# Side-chain swaps in an antibody Fv against AP complex subunit sigma

A leucine projects from a helix of the target, AP complex subunit sigma from Atherinomorphae, into a ring of heavy-chain side chains on the starting antibody Fv. Glutamates flank it, and the light chain meets a nearby target strand. All structures and outcomes here are computed, and none rests on a binding measurement.

Target sequence: MIKFVLMVNQQGQTRLSRYYESVELSRRAALEADAVRCCLSRKKDQCSFVEFKDFKLVYRQYAALIIVVGVSDGENELSIYELIHNFYSGSFR

Starting Fv: VH: QVKLVESGGGVVQPGRSLRLSCEASGFNISNKNMHWVRQAPGKGLEWVAVISGNGNVKYYADSVKGRFTISRDNSKNTVFMQMDSLRAEDTAVYYCHRFHAGVKRYDDYWGQGTLVTVSS VL: DIQMTQSPSTLSASVGDRVTITCRASQSVQKFLAWYQQKAGKAPKLLIYKADKLHSGVPSRFSGSGSETDFTLTISSLQPDDVATYYCQQYSSIRWTFGQGTKVEIK

Predicted structure:
Amino acid sequence: MIKFVLMVNQQGQTRLSRYYESVELSRRAALEADAVRCCLSRKKDQCSFVEFKDFKLVYRQYAALIIVVGVSDGENELSIYELIHNFYSGSFR
Amino acid sequence: QVKLVESGGGVVQPGRSLRLSCEASGFNISNKNMHWVRQAPGKGLEWVAVISGNGNVKYYADSVKGRFTISRDNSKNTVFMQMDSLRAEDTAVYYCHRFHAGVKRYDDYWGQGTLVTVSS
Amino acid sequence: DIQMTQSPSTLSASVGDRVTITCRASQSVQKFLAWYQQKAGKAPKLLIYKADKLHSGVPSRFSGSGSETDFTLTISSLQPDDVATYYCQQYSSIRWTFGQGTKVEIK
């Protein structure tokens, strides 16, 4: 289901990372850098999806933050997109 | 064999309503995103709306937001679009569309379309 | 929304010619770009997904290339059966957008 959650500022610095499945520490940095690069290369939009290796990234851009969720196989990108918004609203208003 | 069949199109005056249906067979729409795409006569393709597999998340093109409502009944394997406050610029063939290009699998299913004509 | 601009709008070529259609996005869509073929009076059908992956059953004379903002559909040897209108589409955003279409004709 959900493999990880990242919170990244607009300069590309990870502010929070949470892994819900085991990911080797050596692989996390490369994974985060690649995910951040994908998200920051795009102008602000209502929603975005990225296929990345053997899972999907679903992300939302906010004024100060980008929230990125890595998910396993399945067609849940719309539900995850709304989950990100609920998380953001509950945490940051 | 996979099949999508749209119905409910017709000729109506501006300001009136129509309800489109799309019945799927040969696959189950449960847990699958479903789309409407339209094409005005002689024009290109325009995405209209999407509904998530459980029906809880919906998005619309700006041109129809507030006037059109996508919905689904998974027990009938059917997607709907309620079209209110119709305008001349809504005249188009409306396609029900299933698209998925995932890591391991892809779907590309279109119906043959249903024509909606809005004219006075 | 992400704007998709196709070029040319209309293309006439002879049977056997190499045909190239371009599609440009107003911002990066990575490789989440599809190409569709639509024949007169018919629904569209998928040719290429992920910018360069050939959909099942599509003839190998079709190919796609590109990433980010600039994409190309190529027909290596135009056949009479390829007379159609071709659309690019980005699916990197929930709000899909299509190019305006390229009509391909035989001279």
């Amino acid at each position: 289901m959900i493999k990880f959650v990242l919170m990244v500022n607009q300069q590309g610095q990870t502010r929070l990372s949470r892994y819900y499945e085991s990911v080797e520490l050596s692989r996390r940095a490369a994974l985060e850098a690649d995910a951040v690069r994908c998200c920051l290369s795009r102008k602000k939009d209502q929603c975005s999806f990225v296929e990345f290796k053997d899972f999907k990234l679903v992300y939302r851009q906010y004024a100060a933050l980008i929230i990125v969720v890595g998910v396993s196989d399945g067609e849940n990108e719309l539900s995850i997109y709304e989950l990100i918004h609920n998380f953001y609203s509950g945490s940051f208003r | 064999q996979v099949k999508l069949v749209e119905s409910g199109g017709g000729v109506v005056q501006p300001g009136r309503s129509l309800r489109l249906s799309c019945e799927a067979s040969g696959f189950n729409i449960s847990n699958k995103n479903m789309h409407w795409v339209r094409q005005a006569p002689g024009k290109g393709l325009e995405w209209v709306a999407v509904i998530s597999g459980n029906g809880n998340v919906k998005y619309y093109a700006d041109s129809v937001k507030g006037r059109f409502t996508i919905s689904r009944d998974n027990s009938k394997n059917t997607v709907f679009m309620q079209m209110d406050s119709l305008r001349a610029e809504d005249t188009a063939v409306y396609y029900c569309h299933r698209f998925h290009a995932g890591v391991k699998r892809y779907d590309d299913y279109w119906g043959q379309g249903t024509l909606v004509t809005v004219s006075s | 929304d992400i704007q998709m601009t196709q070029s040319p709008s209309t293309l006439s070529a002879s049977v056997g010619d190499r045909v190239t259609i371009t599609c440009r996005a107003s911002q990066s869509v990575q490789k989440f770009l599809a190409w569709y073929q639509q024949k007169a009076g018919k629904a569209p059908k998928l040719l290429i997904y992920k910018a360069d992956k050939l959909h099942s059953g599509v003839p190998s004379r079709f190919s796609g290339s590109g990433s980010e903002t600039d994409f190309t559909l190529t027909i290596s040897s135009l056949q009479p059966d390829d007379v159609a209108t071709y659309y690019c589409q980005q699916y990197s955003s929930i709000r899909w957008t299509f190019g305006q279409g390229t009509k391909v004709e035989i001279k």

Numbering is sequential along each chain and follows no antibody scheme.

## Trial 1. Heavy-chain N33F and V50I

Heavy-chain Asn33 (CDR-H1) and Val50 (CDR-H2) both touch that target leucine, Leu78, and the Asn33 backbone hydrogen-bonds to target Glu75. With both enlarged, the design comes out far behind the start in the prediction. The model cannot place it reliably, possibly because the added bulk crowds the leucine.

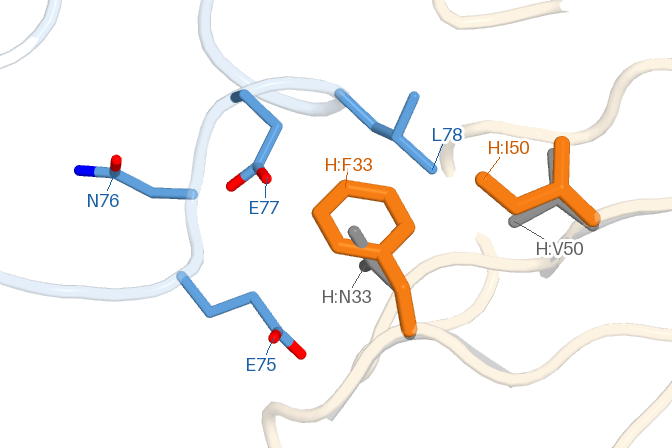
Heavy-chain N33F and V50I laid onto the earlier pose, with old side chains gray, new ones orange, and target Glu75 to Leu78 blue. Each close-up shows one of several predicted models, with close polar atoms joined by dashes; some don't hold up in repeat predictions, and the text doesn't count them.

## Trial 2. Heavy-chain N33H and S52G, light-chain F32I

Heavy-chain Asn33 and Ser52 border target Leu78, while light-chain Phe32 (CDR-L1) rests against target Val50 and Glu51. By the model, this variant is less likely to bind. Its placement is uncertain, but glycine may leave the leucine less well covered.

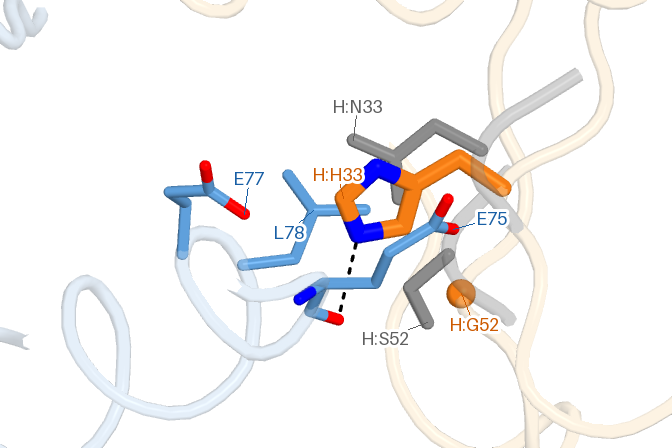
Heavy-chain N33H and S52G beside target Glu75, Glu77 and Leu78.

## Trial 3. Heavy-chain Y59Q, light-chain F32Y

Heavy-chain Tyr59 (CDR-H2) lies against target Leu78 and Tyr81 and hydrogen-bonds to Glu82. Light-chain Phe32 covers target Val50 and Glu51. The prediction puts the swapped pair far behind, and no dependable complex forms. Glutamine probably cannot replace the tyrosine's flat surface, although the hydroxyl added on the light chain may also contribute.

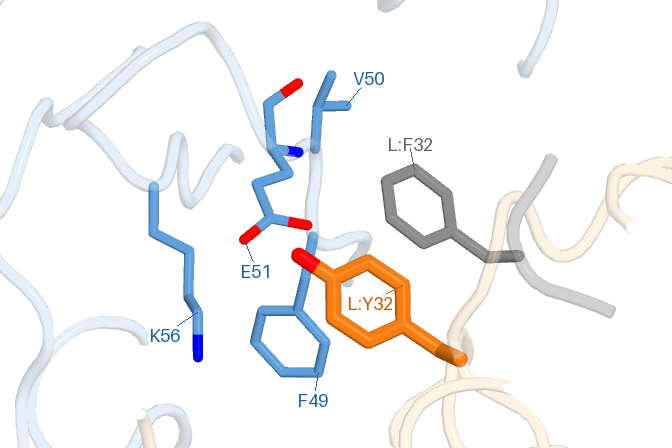
Light-chain F32Y with target Phe49, Val50, Glu51 and Lys56.

## Trial 4. Light-chain F32E, S92G and S93G

In CDR-L3, light-chain Ser92 hydrogen-bonds to target Arg42 and pairs backbones with Phe49, while light-chain Ser93 bonds to the target Cys47 backbone. Light-chain Phe32 touches target Val50 and Glu51. The three swaps come out about level in the prediction and are not kept.

Light-chain Gly92 preserves the backbone pairing, but Glu32 sits near the like charge of target Glu51, and heavy-chain Asn33 loses its packing. Gains and costs may be cancelling.

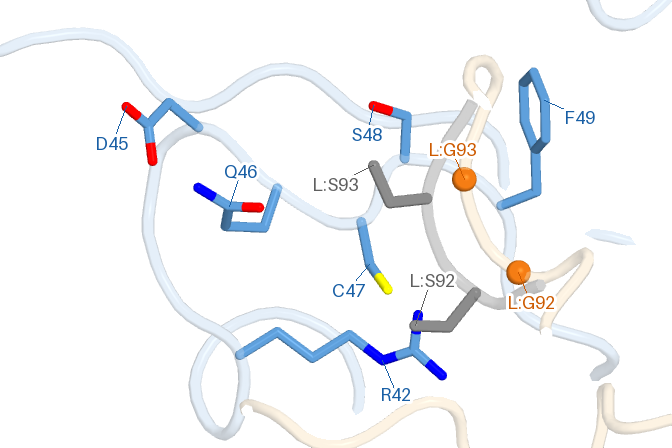
Light-chain S92G and S93G near target Arg42, Cys47 and Phe49.

## Trial 5. Heavy-chain V50I, light-chain S92E

Heavy-chain Val50 contacts target Leu78, and light-chain Ser92 bonds to target Arg42 and Phe49. The model finds the variant much less likely to bind and gives it no settled position. Glutamate could in principle pair with the arginine, but either site may lack room for a larger residue.

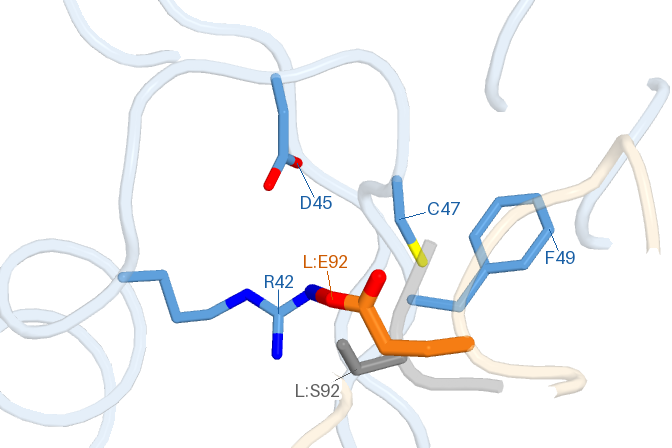
Light-chain S92E with target Arg42, Asp45, Cys47 and Phe49.

## Trial 6. Heavy-chain V103P, light-chain R95L

Heavy-chain Val103 (CDR-H3) only grazes target Glu51, as light-chain Arg95 (CDR-L3) does target Cys47. The prediction is essentially unchanged, so the start remains the running best. Neither new residue holds a lasting contact, suggesting that these positions contribute little in this design.

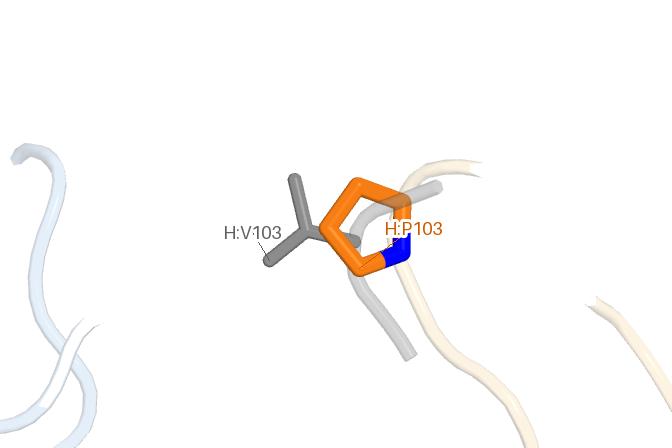
Heavy-chain V103P, with the old binder laid onto the new pose and no target residue close enough to draw.

## Trial 7. Heavy-chain S52R and G102K

Heavy-chain Ser52 touches target Leu78, whereas heavy-chain Gly102 has no steady partner. With long, positive side chains at both, the design comes out behind in the prediction. Its binding geometry is unresolved, and poor fit may outweigh any attraction to the target's acidic residues.

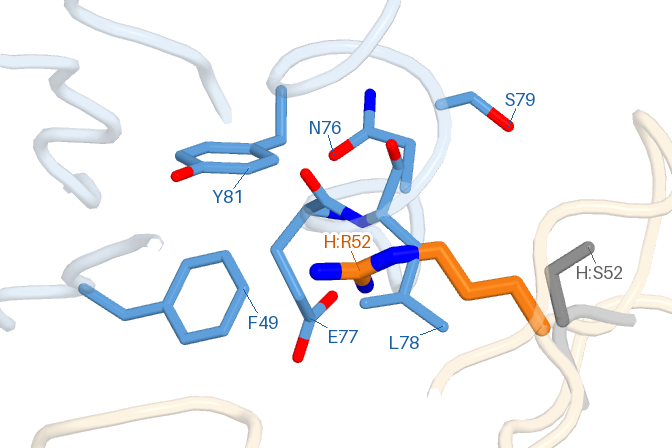
Heavy-chain S52R laid onto the earlier pose near target Phe49, Leu78 and Tyr81.

## Trial 8. Heavy-chain N33Y, light-chain Q27E

Heavy-chain Asn33 meets target Glu75 and Leu78, and light-chain Gln27 (CDR-L1) hydrogen-bonds to the target Lys43 backbone. Binding becomes much less likely, by the model, and no reliable arrangement emerges. As in trials 1 and 2, a ring may fit the asparagine's place poorly, though that swap is never tested alone.

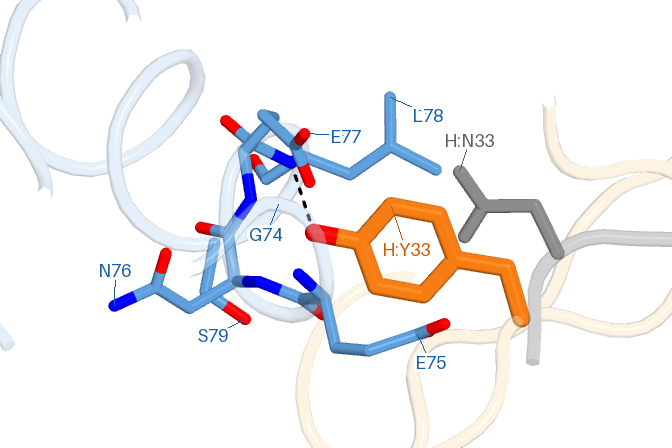
Heavy-chain N33Y against target Gly74 to Ser79.

## Trial 9. Heavy-chain H100Y, light-chain Q30H and F32E

Heavy-chain His100 (CDR-H3) just brushes target Glu75. Light-chain Gln30 and Phe32 both rest on target Val50, with the phenylalanine also reaching Glu51. This design comes out ahead in the prediction and becomes the running best.

Heavy-chain Tyr100 lies against target Glu75 and Glu77 and hydrogen-bonds to the latter. Its loop neighbours also engage: Ala101 makes a backbone hydrogen bond to target Lys56, and heavy-chain Val103 meets target Glu51 and Phe55. Light-chain His30 touches target Cys38 and Val50 and bonds to target Tyr59, while light-chain Glu32 bonds to the target Glu51 backbone. Rings that combine packing with hydrogen bonding plausibly suit this partly polar surface, but the credit cannot be divided among the swaps.

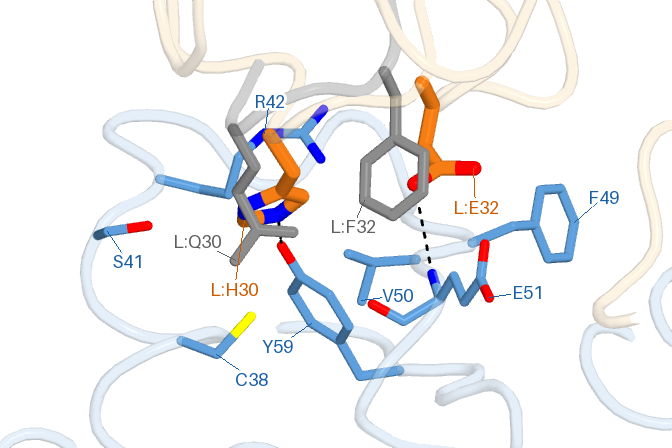
Light-chain Q30H and F32E with target Cys38, Val50, Glu51 and Tyr59.

## Trial 10. Light-chain H30D and S92Y

Light-chain His30 engages target Cys38, Val50 and Tyr59, and light-chain Ser92 bonds to target Arg42 and Phe49. The variant falls far behind the running best in the prediction and cannot be docked with confidence. Aspartate gives up the ring, and tyrosine may obstruct the backbone pairing.

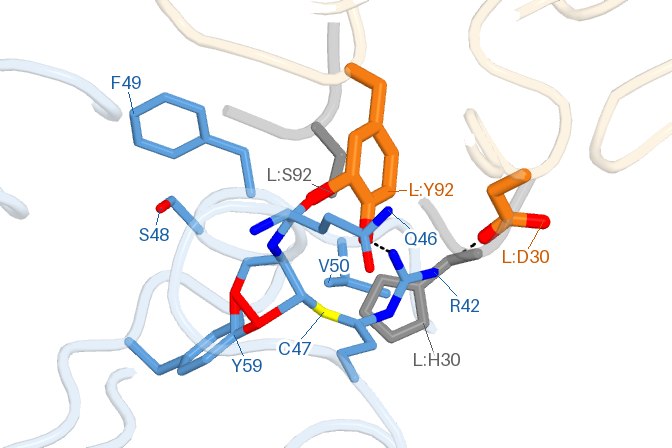
Light-chain S92Y and H30D near target Arg42, Phe49, Val50 and Tyr59.

## Trial 11. Heavy-chain V50I, light-chain H30F and I94L

Heavy-chain Val50 touches target Leu78, light-chain His30 bonds to target Tyr59, and light-chain Ile94 sits among target Cys47, Phe49, Leu78 and Tyr81. Together the swaps make binding much less likely, by the model. No trustworthy structure results, but phenylalanine cannot make histidine's side-chain hydrogen bond, and V50I may again cause crowding.

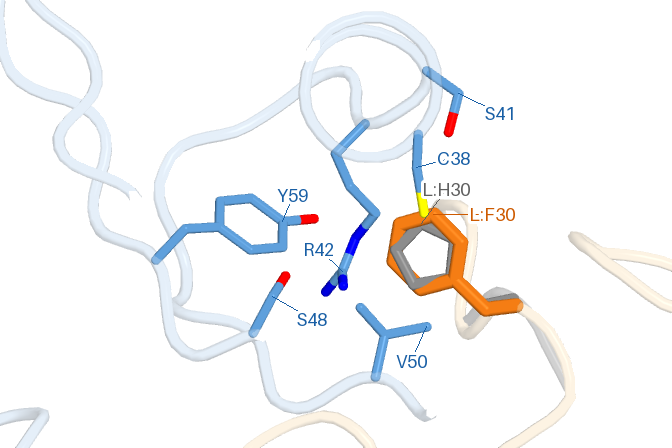
Light-chain H30F laid onto the earlier pose near target Cys38, Val50 and Tyr59.

## Trial 12. Heavy-chain N33T and V57R

Heavy-chain Asn33 contacts target Glu75 and Leu78, and heavy-chain Val57 (CDR-H2) contacts target Leu78 and Glu82. The pair comes out far behind in the prediction, with no clear binding mode. A branched threonine or a long arginine may distort the enclosure around the leucine.

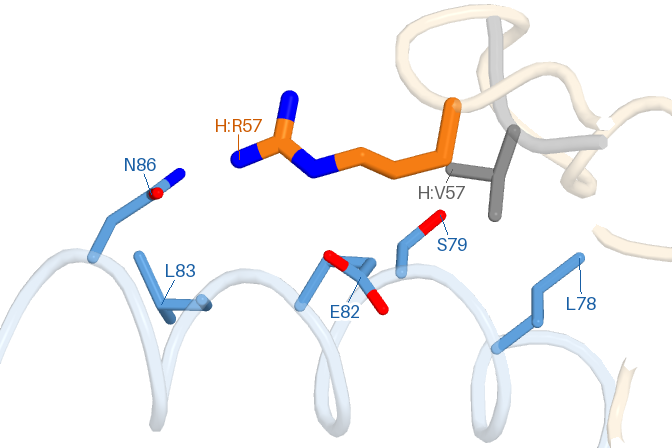
Heavy-chain V57R beside target Leu78, Glu82 and Asn86.

## Trial 13. Light-chain S92G and S93G

Light-chain Ser92 bonds to target Arg42 and Phe49, while light-chain Ser93 now only skims target Gln46, Cys47 and Phe49. By the model, the double glycine design is more likely to bind, and it becomes the running best.

Light-chain Gly92 pairs backbones with target Ser48 as well as Phe49. Light-chain framework residue Ile2 settles against target Gln46 and Cys47, although light-chain Ile94 leaves that cysteine. Removing the side chains probably lets the loop fit the strand more closely. The same swaps accompany no net gain in trial 4, so their benefit seems to depend on the surrounding residues.

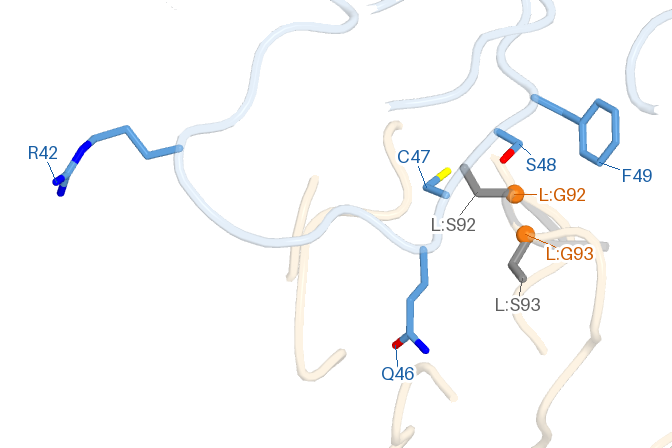
Light-chain S92G and S93G along target Gln46 to Phe49, with Arg42.

## Trial 14. Heavy-chain A101S, light-chain I94V

Heavy-chain Ala101 bonds through its backbone to target Lys56, and light-chain Ile94 touches target Phe49 and Tyr81. The prediction shows little difference, and neither swap is kept. Both new residues retain these contacts, presumably because serine offers the same backbone and valine a similar branched, nonpolar shape.

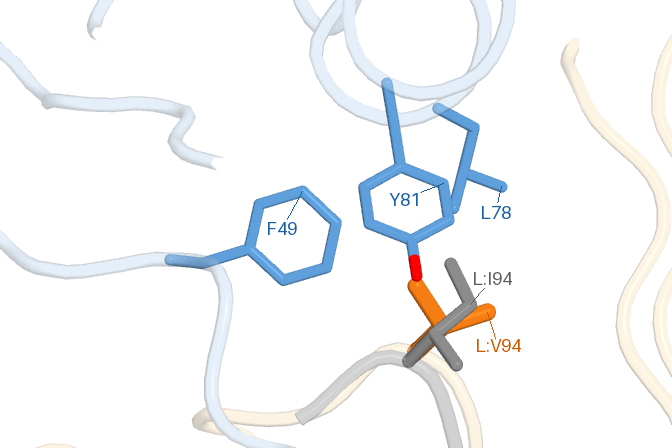
Light-chain I94V with target Phe49, Leu78 and Tyr81.

## Trial 15. Heavy-chain S52I and G102E

Heavy-chain Ser52 adjoins target Leu78, and heavy-chain Gly102 now lightly touches target Glu51, Lys56 and Asp73. The prediction leaves this variant far behind, and its orientation is undetermined. Isoleucine may crowd the leucine, or the new glutamate may be repelled by acidic neighbours.

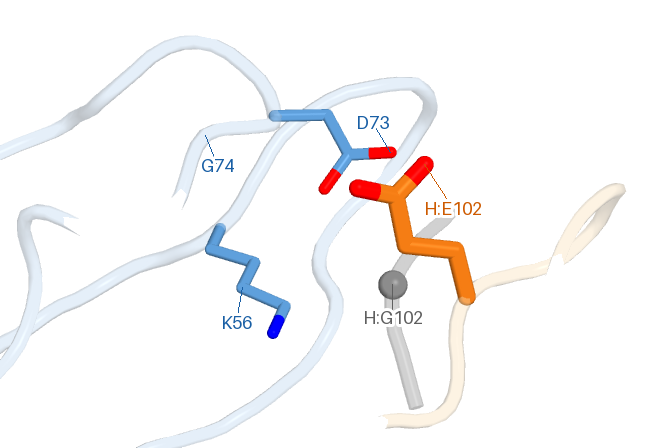
Heavy-chain G102E laid onto the earlier pose near target Lys56, Asp73 and Gly74.

## Trial 16. Heavy-chain V50R, light-chain V29T

Heavy-chain Val50 rests on target Leu78, while light-chain Val29 scarcely reaches target Cys47. The swapped design is much less likely to bind, by the model. The Fv adopts a different pose in which neither new residue keeps a contact. A long, charged side chain is probably hard to accommodate against the leucine.

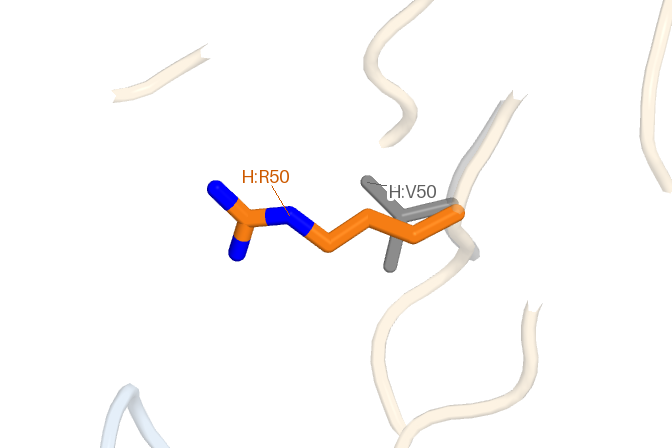
Heavy-chain V50R, with the old binder laid onto the new pose and no target residue within drawing range.

## Trial 17. Heavy-chain N31G and Y106I

Heavy-chain Asn31 (CDR-H1) grazes target Glu75, and heavy-chain Tyr106 (CDR-H3) has no steady target contact. The variant comes out ahead in the prediction and becomes the running best. Neither new residue gains a contact, and heavy-chain Lys104 loses a backbone hydrogen bond to target Asp73, so the contacts do not explain the result.

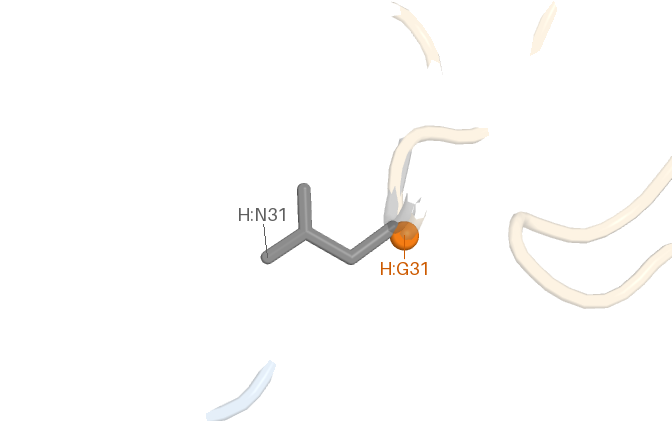
Heavy-chain N31G, with no target residue near enough to draw.

## Trial 18. Light-chain E32F and G92S

Light-chain Glu32 touches target Val50 and bonds to the Glu51 backbone, while light-chain Gly92 pairs with target Ser48 and Phe49. Restoring both starting residues puts the design far behind in the prediction.

Light-chain Phe32 packs against target Phe49 and Val50 but makes no hydrogen bond. Light-chain Ser92 regains target Arg42 and loses Ser48, and heavy-chain Ala101 loses target Lys56. Bonds to the strand's backbone may therefore matter more than the contacts gained, including new heavy-chain hydrogen bonds elsewhere.

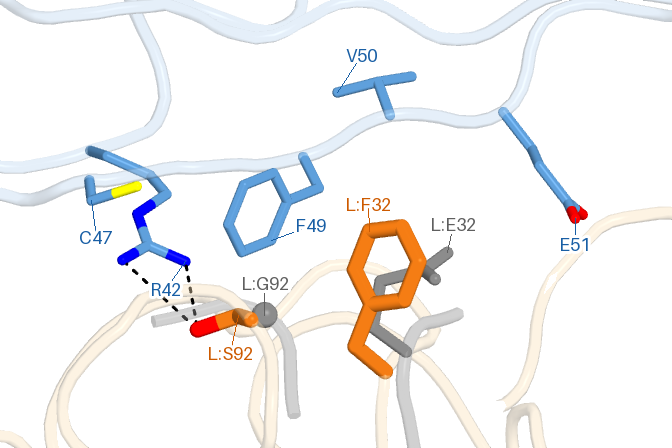
Light-chain G92S and E32F with target Arg42, Phe49, Val50 and Glu51.

## What the predictions favor

The best design is that of trial 17, which comes out far ahead of the start and has a confidently predicted interface. It carries heavy-chain N31G, H100Y and Y106I, and light-chain Q30H, F32E, S92G and S93G.

Final Fv: VH: QVKLVESGGGVVQPGRSLRLSCEASGFNISGKNMHWVRQAPGKGLEWVAVISGNGNVKYYADSVKGRFTISRDNSKNTVFMQMDSLRAEDTAVYYCHRFYAGVKRIDDYWGQGTLVTVSS VL: DIQMTQSPSTLSASVGDRVTITCRASQSVHKELAWYQQKAGKAPKLLIYKADKLHSGVPSRFSGSGSETDFTLTISSLQPDDVATYYCQQYGGIRWTFGQGTKVEIK

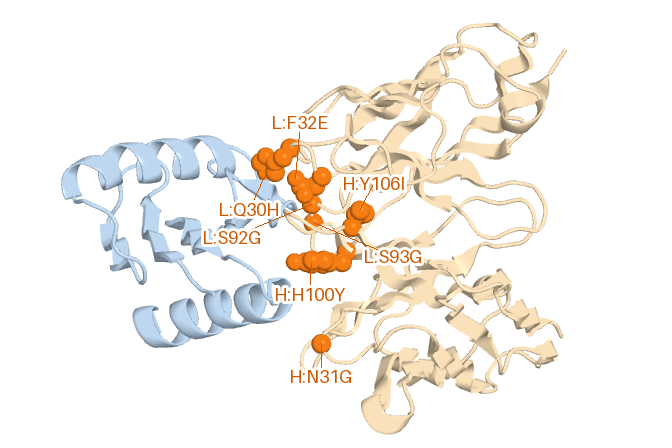
The final complex, with the target pale blue, the binder pale orange, and side chains that differ from the start as orange spheres.

Because swaps always come in groups, preferences at single positions are inferences. Around target Leu78, the predictions favor keeping the compact heavy-chain Asn33, Val50, Ser52 and Val57, with heavy-chain Tyr59 against target Tyr81 and Glu82. Heavy-chain Arg98 and Arg105 supply positive charge for target Glu75, and a tyrosine at heavy-chain 100 reaches target Glu77.

Along the target strand, they favor a hydrogen-bonding ring at light-chain 30, a polar partner for the backbone at 32, and glycines at 92 and 93. Light-chain Lys50 pairs with target Glu51, and either isoleucine or valine at light-chain 94 serves target Phe49 and Tyr81.

The predictions disfavor reshaping the enclosure around target Leu78, especially with bulk or charge. They also argue against large residues at light-chain 92, long charged ones at heavy-chain 102, and giving up light-chain His30 or heavy-chain Tyr59.